The target was Regulator of ribonuclease activity B domain-containing protein, from Demequina.

Target sequence: MGLFSSLTGGRRKRVEPYGLWSDDAEQLERFVERGGAAEVPRDSEFSVSFSKEEAAREAGKALAEQRMRGELVAPSHGVDEWSILIYGRDQPLVPDFLRETVDMVERVAAEHGGEYEGWVAMYTAQEKAEWGVEPLFED

Starting nanobody, numbered sequentially along the chain: EVQLQASGGGLVQAGGSLRLSCAASRSFRLYYAYGWYRQAPGKQRELVASINNEGITKYPDSVKGRFAISRDNAENTVYLQMNSLKPEDTAVYYCNTESRYRDQFWGQGTQVTVSS

The predicted pose of the binder on its target:
Amino acid sequence: MGLFSSLTGGRRKRVEPYGLWSDDAEQLERFVERGGAAEVPRDSEFSVSFSKEEAAREAGKALAEQRMRGELVAPSHGVDEWSILIYGRDQPLVPDFLRETVDMVERVAAEHGGEYEGWVAMYTAQEKAEWGVEPLFED
Amino acid sequence: EVQLQASGGGLVQAGGSLRLSCAASRSFRLYYAYGWYRQAPGKQRELVASINNEGITKYPDSVKGRFAISRDNAENTVYLQMNSLKPEDTAVYYCNTESRYRDQFWGQGTQVTVSS
Repeated sequence: MGLFSSLTGGRRKRVEPYGLWSDDAEQLERFVERGGAAEVPRDSEFSVSFSKEEAAREAGKALAEQRMRGELVAPSHGVDEWSILIYGRDQPLVPDFLRETVDMVERVAAEHGGEYEGWVAMYTAQEKAEWGVEPLFED
Repeated sequence: EVQLQASGGGLVQAGGSLRLSCAASRSFRLYYAYGWYRQAPGKQRELVASINNEGITKYPDSVKGRFAISRDNAENTVYLQMNSLKPEDTAVYYCNTESRYRDQFWGQGTQVTVSS
């Protein structure tokens, strides 16, 4: 079975020690395995998607009411969905931030007919000093 | 983190063609660029194609005109079309992606073998 056939719309479990959904906990484990120190503050980005502009705009208003910082992104370059990119600025990946942010953005997306697409978090320069790979594109 | 799965490798005669696929587990909105690399035994991994979210592509001289990268964002899949293959193209081919923070994530490789 391919990894991509396991995207879940089914049963999800909270797992220790963070009480995260299991797929988010696995992502955090991989982040730490690659040298990320979860308690060190860093930037992060969370994505939700919608098929219709109006739903995305309503979800964006709801997220703003929750004090979330975000950007509405129109369909472009083969992406046929409206997206909201929600930014975590200078926050550690601990339950008070990560769990609560994922729960909030997923709830708001579902309430407006959208889907939670996941998150990414920055590695600090110190954490990735040994990676040694050039960027794919210059600024 | 996205999980990437490269496939489509195999054995092909020199002058032949192959198309590699790289399926991503997460939306392209979180990842801003994709690249194909290859690594032959005893050599360093090298970039052979890249594409950003605006559709701009880059290739090194060694493959320019023979390789073409493309993406199907609806299926979260990136392709590498390889034409006019040479024995020197024999390698394990890897795809990777890059987040807005310039952090790079790698998939498992697929073997390409070009026989004379």

All structures and binding effects described here were predicted by computation rather than measured in a laboratory.

## Step 1: A33L

A33L, in the binder's CDR1, was predicted to bind much worse than the starting sequence. The alanine had rested against the target's L136 and F137, and with leucine the complex could not be modelled reliably. Although those neighbours are hydrophobic, there may have been room for only a small side chain.

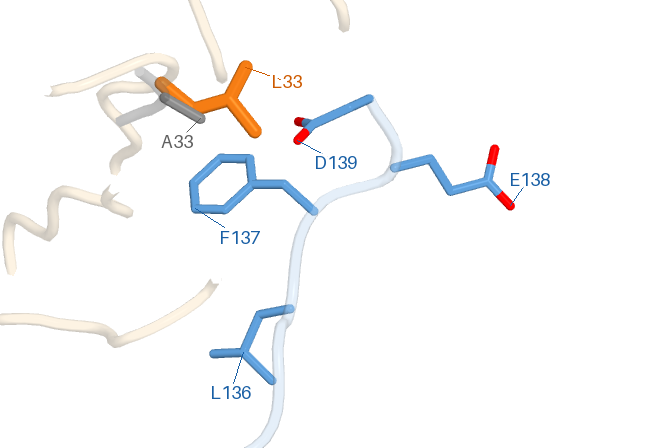
A33L beside target L136 and F137, with the old side chain in gray, the new one in orange and target residues in blue. The close-ups each come from a single predicted structure, whose polar contacts are dashed; the text goes by what most predictions agree on, which may be fewer bonds.

## Step 2: R29D

The CDR1 substitution R29D was predicted to be strongly deleterious. Arginine had lain against target V73, V79 and S83 and hydrogen-bonded to the backbone of A74 and E81. The variant had no dependable binding mode, probably because short, negative aspartate can neither reach as far nor donate hydrogen bonds to backbone carbonyls.

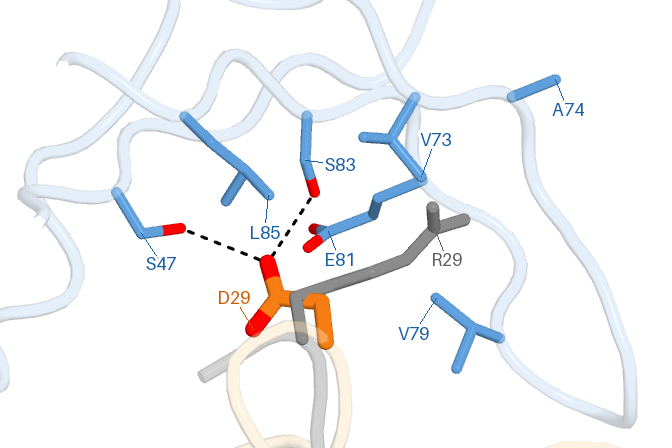
R29D with target V73, A74, V79, E81 and S83.

## Step 3: L30A

By the score, L30A was far inferior to the parent sequence. This CDR1 leucine had covered target E45, S47 and G118 through V120, a largely strand surface. Trimming it to a methyl group likely left that patch exposed, and the binder's placement became uncertain.

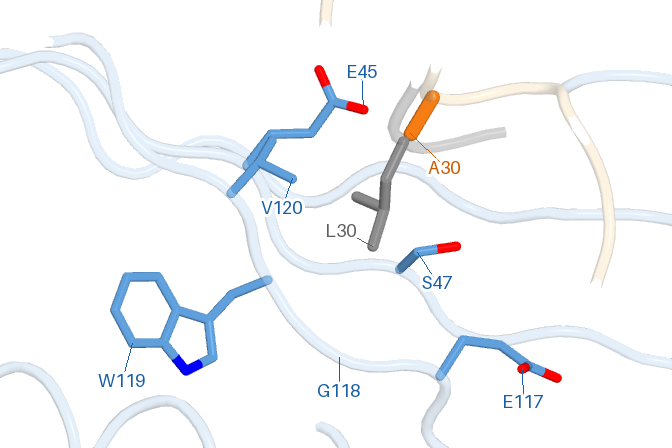
L30A with target E45, S47, G118, W119 and V120.

## Step 4: I51K+F105E

Together, I51K in CDR2 and F105E in CDR3 were predicted to bind much worse. I51 had only grazed target F137, while F105 had leaned on target Y123. No reliable complex emerged. Both substitutions put a charge in place of a hydrophobic group, and either could have been responsible.

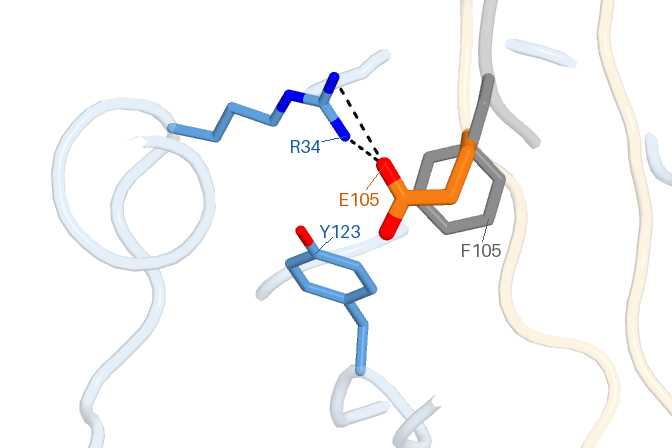
F105E near target R34 and Y123.

## Step 5: R26L

R26L, in CDR1, was predicted to be highly deleterious. Arginine had hydrogen-bonded to target Q27 and to the backbone of E117, while also lying against E117. A leucine side chain cannot form such bonds, which may be why the model found no convincing arrangement.

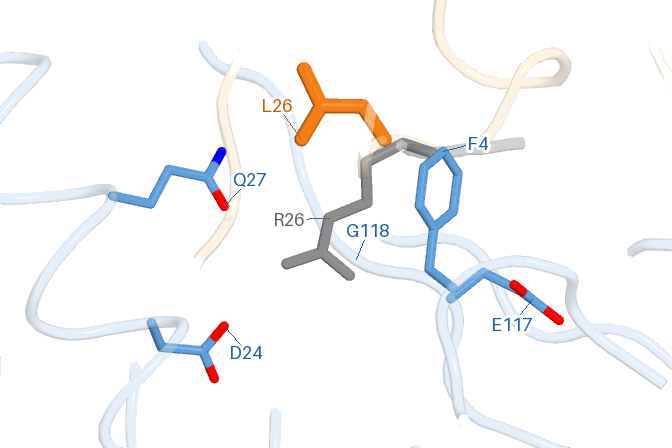
R26L with target Q27 and E117.

## Step 6: D103T

The CDR3 substitution D103T was predicted to be about neutral, and the parent sequence was retained. Threonine gave up aspartate's salt bridge to target K128. It still touched Y123, but its hydrogen bond went to the backbone of A121 instead of Y123. With other contacts gained and lost elsewhere, the salt bridge appeared dispensable.

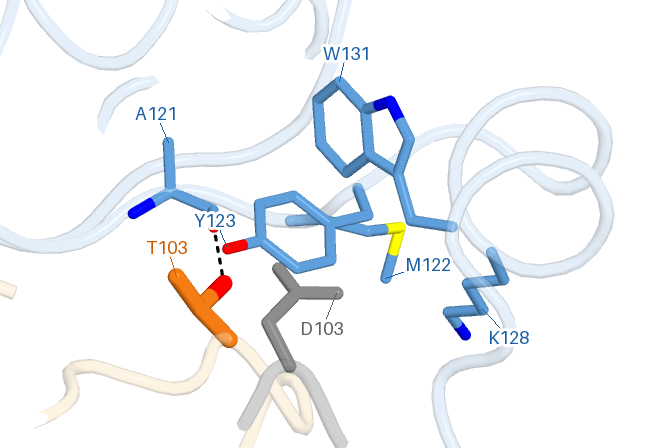
D103T with target A121, Y123 and K128.

## Step 7: Y31T+N52T

Y31T in CDR1 plus N52T in CDR2 was predicted to bind much better, and this variant became the parent sequence. Y31 had contacted target V120 and N52 target F137, yet T31 made no consistent contact and T52 only brushed F137.

Elsewhere, the binder's E1 and R26 gained salt bridges to target R30 and E117, respectively, and its F28 settled against E117, while its S27, L30 and S50 lost some contact. The threonines may have let the loops seat more favorably, though neither can be credited alone.

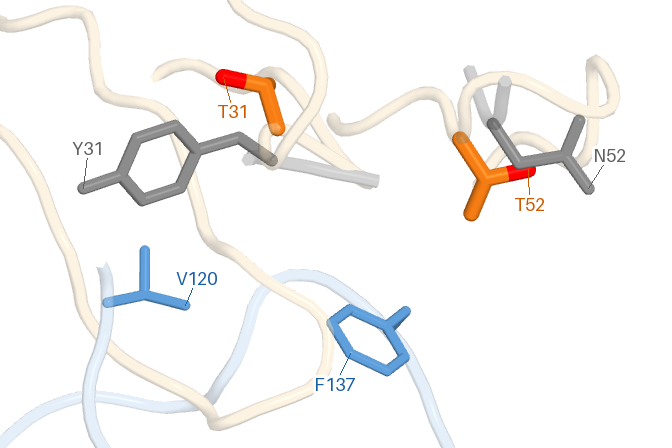
Y31T+N52T with target V120 and F137.

## Step 8: N96R+Y101N

The CDR3 pair N96R+Y101N was far inferior by the score to the new parent sequence. N96 had touched target L136, and Y101 had spread across target D43 through E45 and V120 through M122. The variant could not be placed with confidence. Losing the broad aromatic ring was a plausible cause, as was crowding from the long arginine.

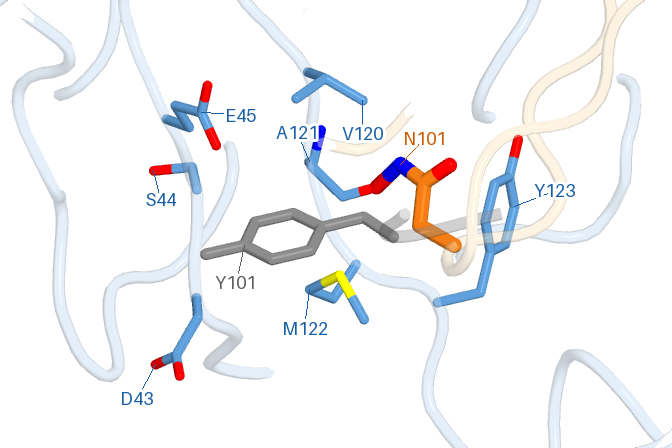
Y101N with target D43, S44, E45, V120, A121 and M122.

## Step 9: L30F+R102G

Combining L30F in CDR1 with R102G in CDR3 was predicted to be strongly deleterious. Phenylalanine covered leucine's target patch and added G118, but the binder's F28 lost contact with target E117 and G118, and its R29 lost a hydrogen bond to target S76.

Glycine, meanwhile, made only faint contact with target K128. It gave up arginine's salt bridge to D139 and its packing and hydrogen bond with F137. A crowded CDR1, the missing arginine or both could explain the result.

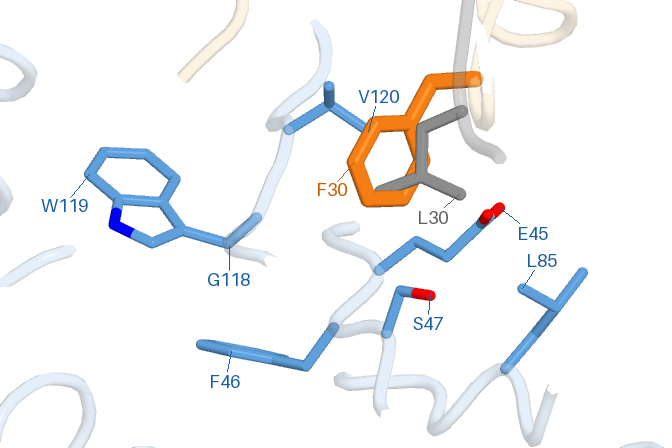
L30F with target E45, S47, G118, W119 and V120.

## Step 10: F28Y

F28Y added just a hydroxyl group to CDR1, yet was predicted to bind far worse. Phenylalanine had sat against target E117 and G118, whereas tyrosine met V79 instead. The binder's R29 also lost its hydrogen bond to the target's S76 backbone. The hydroxyl may not have fitted the original site, displacing the ring and disturbing its neighbour.

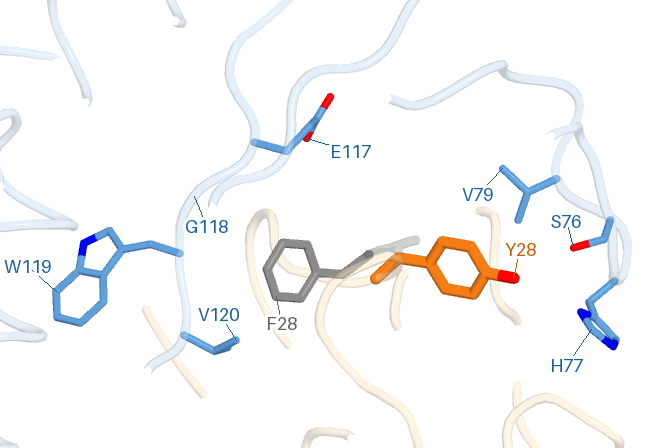
F28Y with target S76, V79, E117 and G118.

## Step 11: Y32A+A33P

The score put Y32A+A33P, both in CDR1, far below the parent sequence. Y32 had contacted target F137, and A33 both L136 and F137. No trustworthy complex was obtained. Alanine removed an aromatic partner for F137, while proline may have distorted the backbone, and the two effects could not be separated.

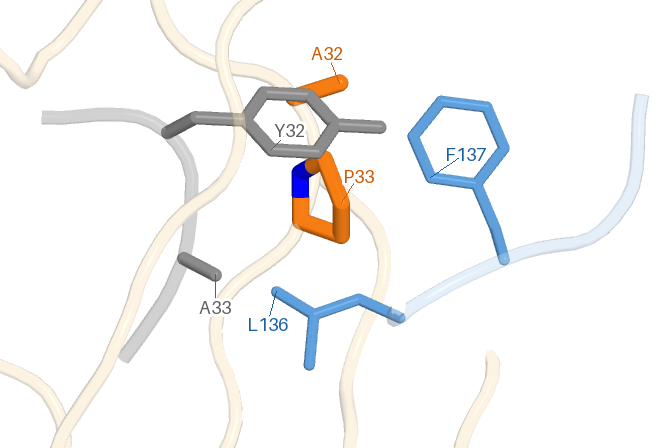
Y32A+A33P with target L136 and F137.

## Step 12: R102K+D103G

In CDR3, R102K+D103G was predicted to be highly deleterious. R102 had engaged target K128, F137 and D139. In this parent sequence, D103 formed a salt bridge with target R34, touched V120 and Y123, and hydrogen-bonded to the A121 backbone.

The variant's binding mode was unresolved. Lysine keeps the charge but lacks arginine's flat, hydrogen-bonding tip, and glycine may have loosened the loop. Either might have mattered.

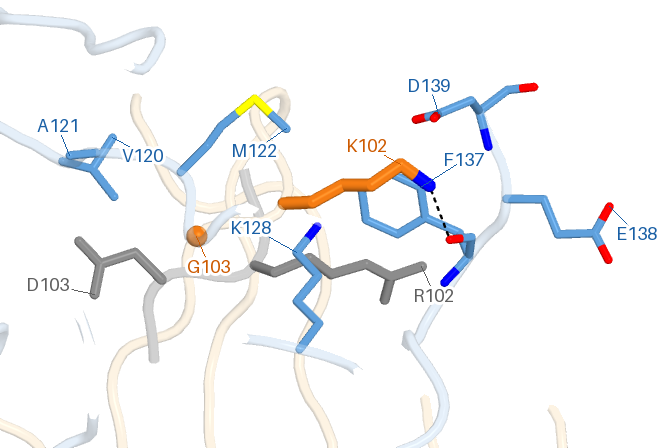
R102K+D103G with target V120, A121, K128, F137 and D139.

## Step 13: F105S

F105S, in CDR3, was predicted to be beneficial and was carried forward into the parent sequence. Phenylalanine had by then been resting against target Q27 and V120, while serine made no persistent contact. The contacts did not explain the gain, though a smaller side chain may have eased crowding.

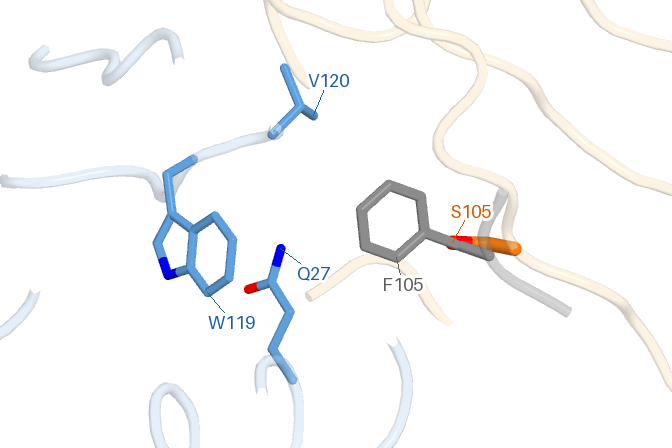
F105S near target Q27, W119 and V120.

## Step 14: L30I+R102G

L30I in CDR1 with R102G in CDR3 was predicted to bind much worse, and no credible complex was found. Leucine had covered target E45 through S47, W119 and V120, a fit that isoleucine's earlier branching may have spoiled. R102, despite lying near the like charge of target K128, had contacted W131 and F137 and paired with D139. As in step 9, its removal was confounded with a change at binder position 30.

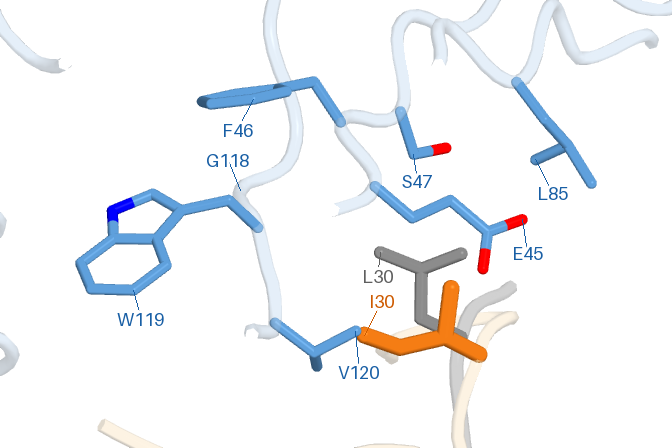
L30I with target E45, F46, S47, W119 and V120, the variant laid onto the earlier design's pose.

## Step 15: T97M+D103Y

The CDR3 substitutions T97M+D103Y were far inferior by the score. Methionine, like threonine, scarcely reached target L136. Tyrosine abandoned aspartate's salt bridge to target R34 and occupied the D43 through E45 and V120 through M122 patch previously held by the binder's Y101.

The binder shifted, and despite new contacts elsewhere, its R26 lost a hydrogen bond to target E117 and its F28 left E117 and G118. The new ring may have competed with Y101, although T97M could have contributed.

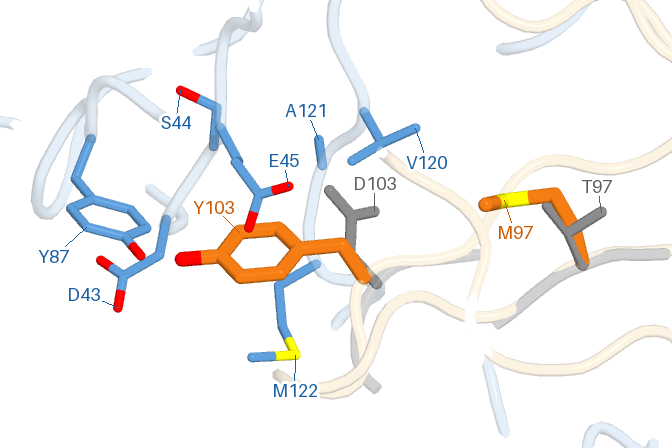
T97M+D103Y with target D43, S44, E45, V120, A121 and M122, the old binder laid onto the new pose.

## What the predictions favored

The best design carried Y31T+N52T+F105S. It was predicted to bind far better than the starting nanobody, with a confidently modelled interface.

Final sequence: EVQLQASGGGLVQAGGSLRLSCAASRSFRLTYAYGWYRQAPGKQRELVASITNEGITKYPDSVKGRFAISRDNAENTVYLQMNSLKPEDTAVYYCNTESRYRDQSWGQGTQVTVSS

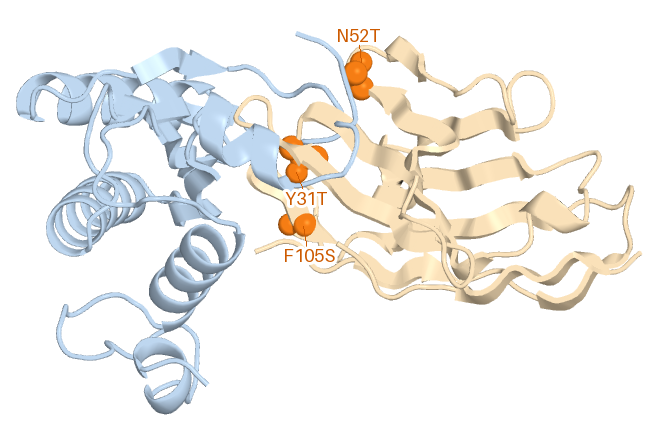
The final complex, with the target in pale blue, the binder in pale orange and side chains that differ from the start as orange spheres.

The clearest preferences lay in the binder's CDR1. The predictions favored long, hydrogen-bonding arginines at 26 and 29, facing target E117 and the V73 to S83 region, respectively. They also favored phenylalanine at 28 against target E117 and G118, leucine at 30 over target W119 and V120, and a small alanine at 33 beside target L136 and F137.

The binder's aromatic Y32 and Y101 and its R102, paired with target D139, also looked worth keeping, though they were only changed alongside other residues. Position 103 accepted aspartate or, in the starting sequence, threonine. Small polar residues were favored at 105 and, as a pair, at 31 and 52, despite making little contact.

The predictions argued against enlarging binder residues 28 or 33, shortening 30, or stripping the hydrogen-bond donors from 26 or 29.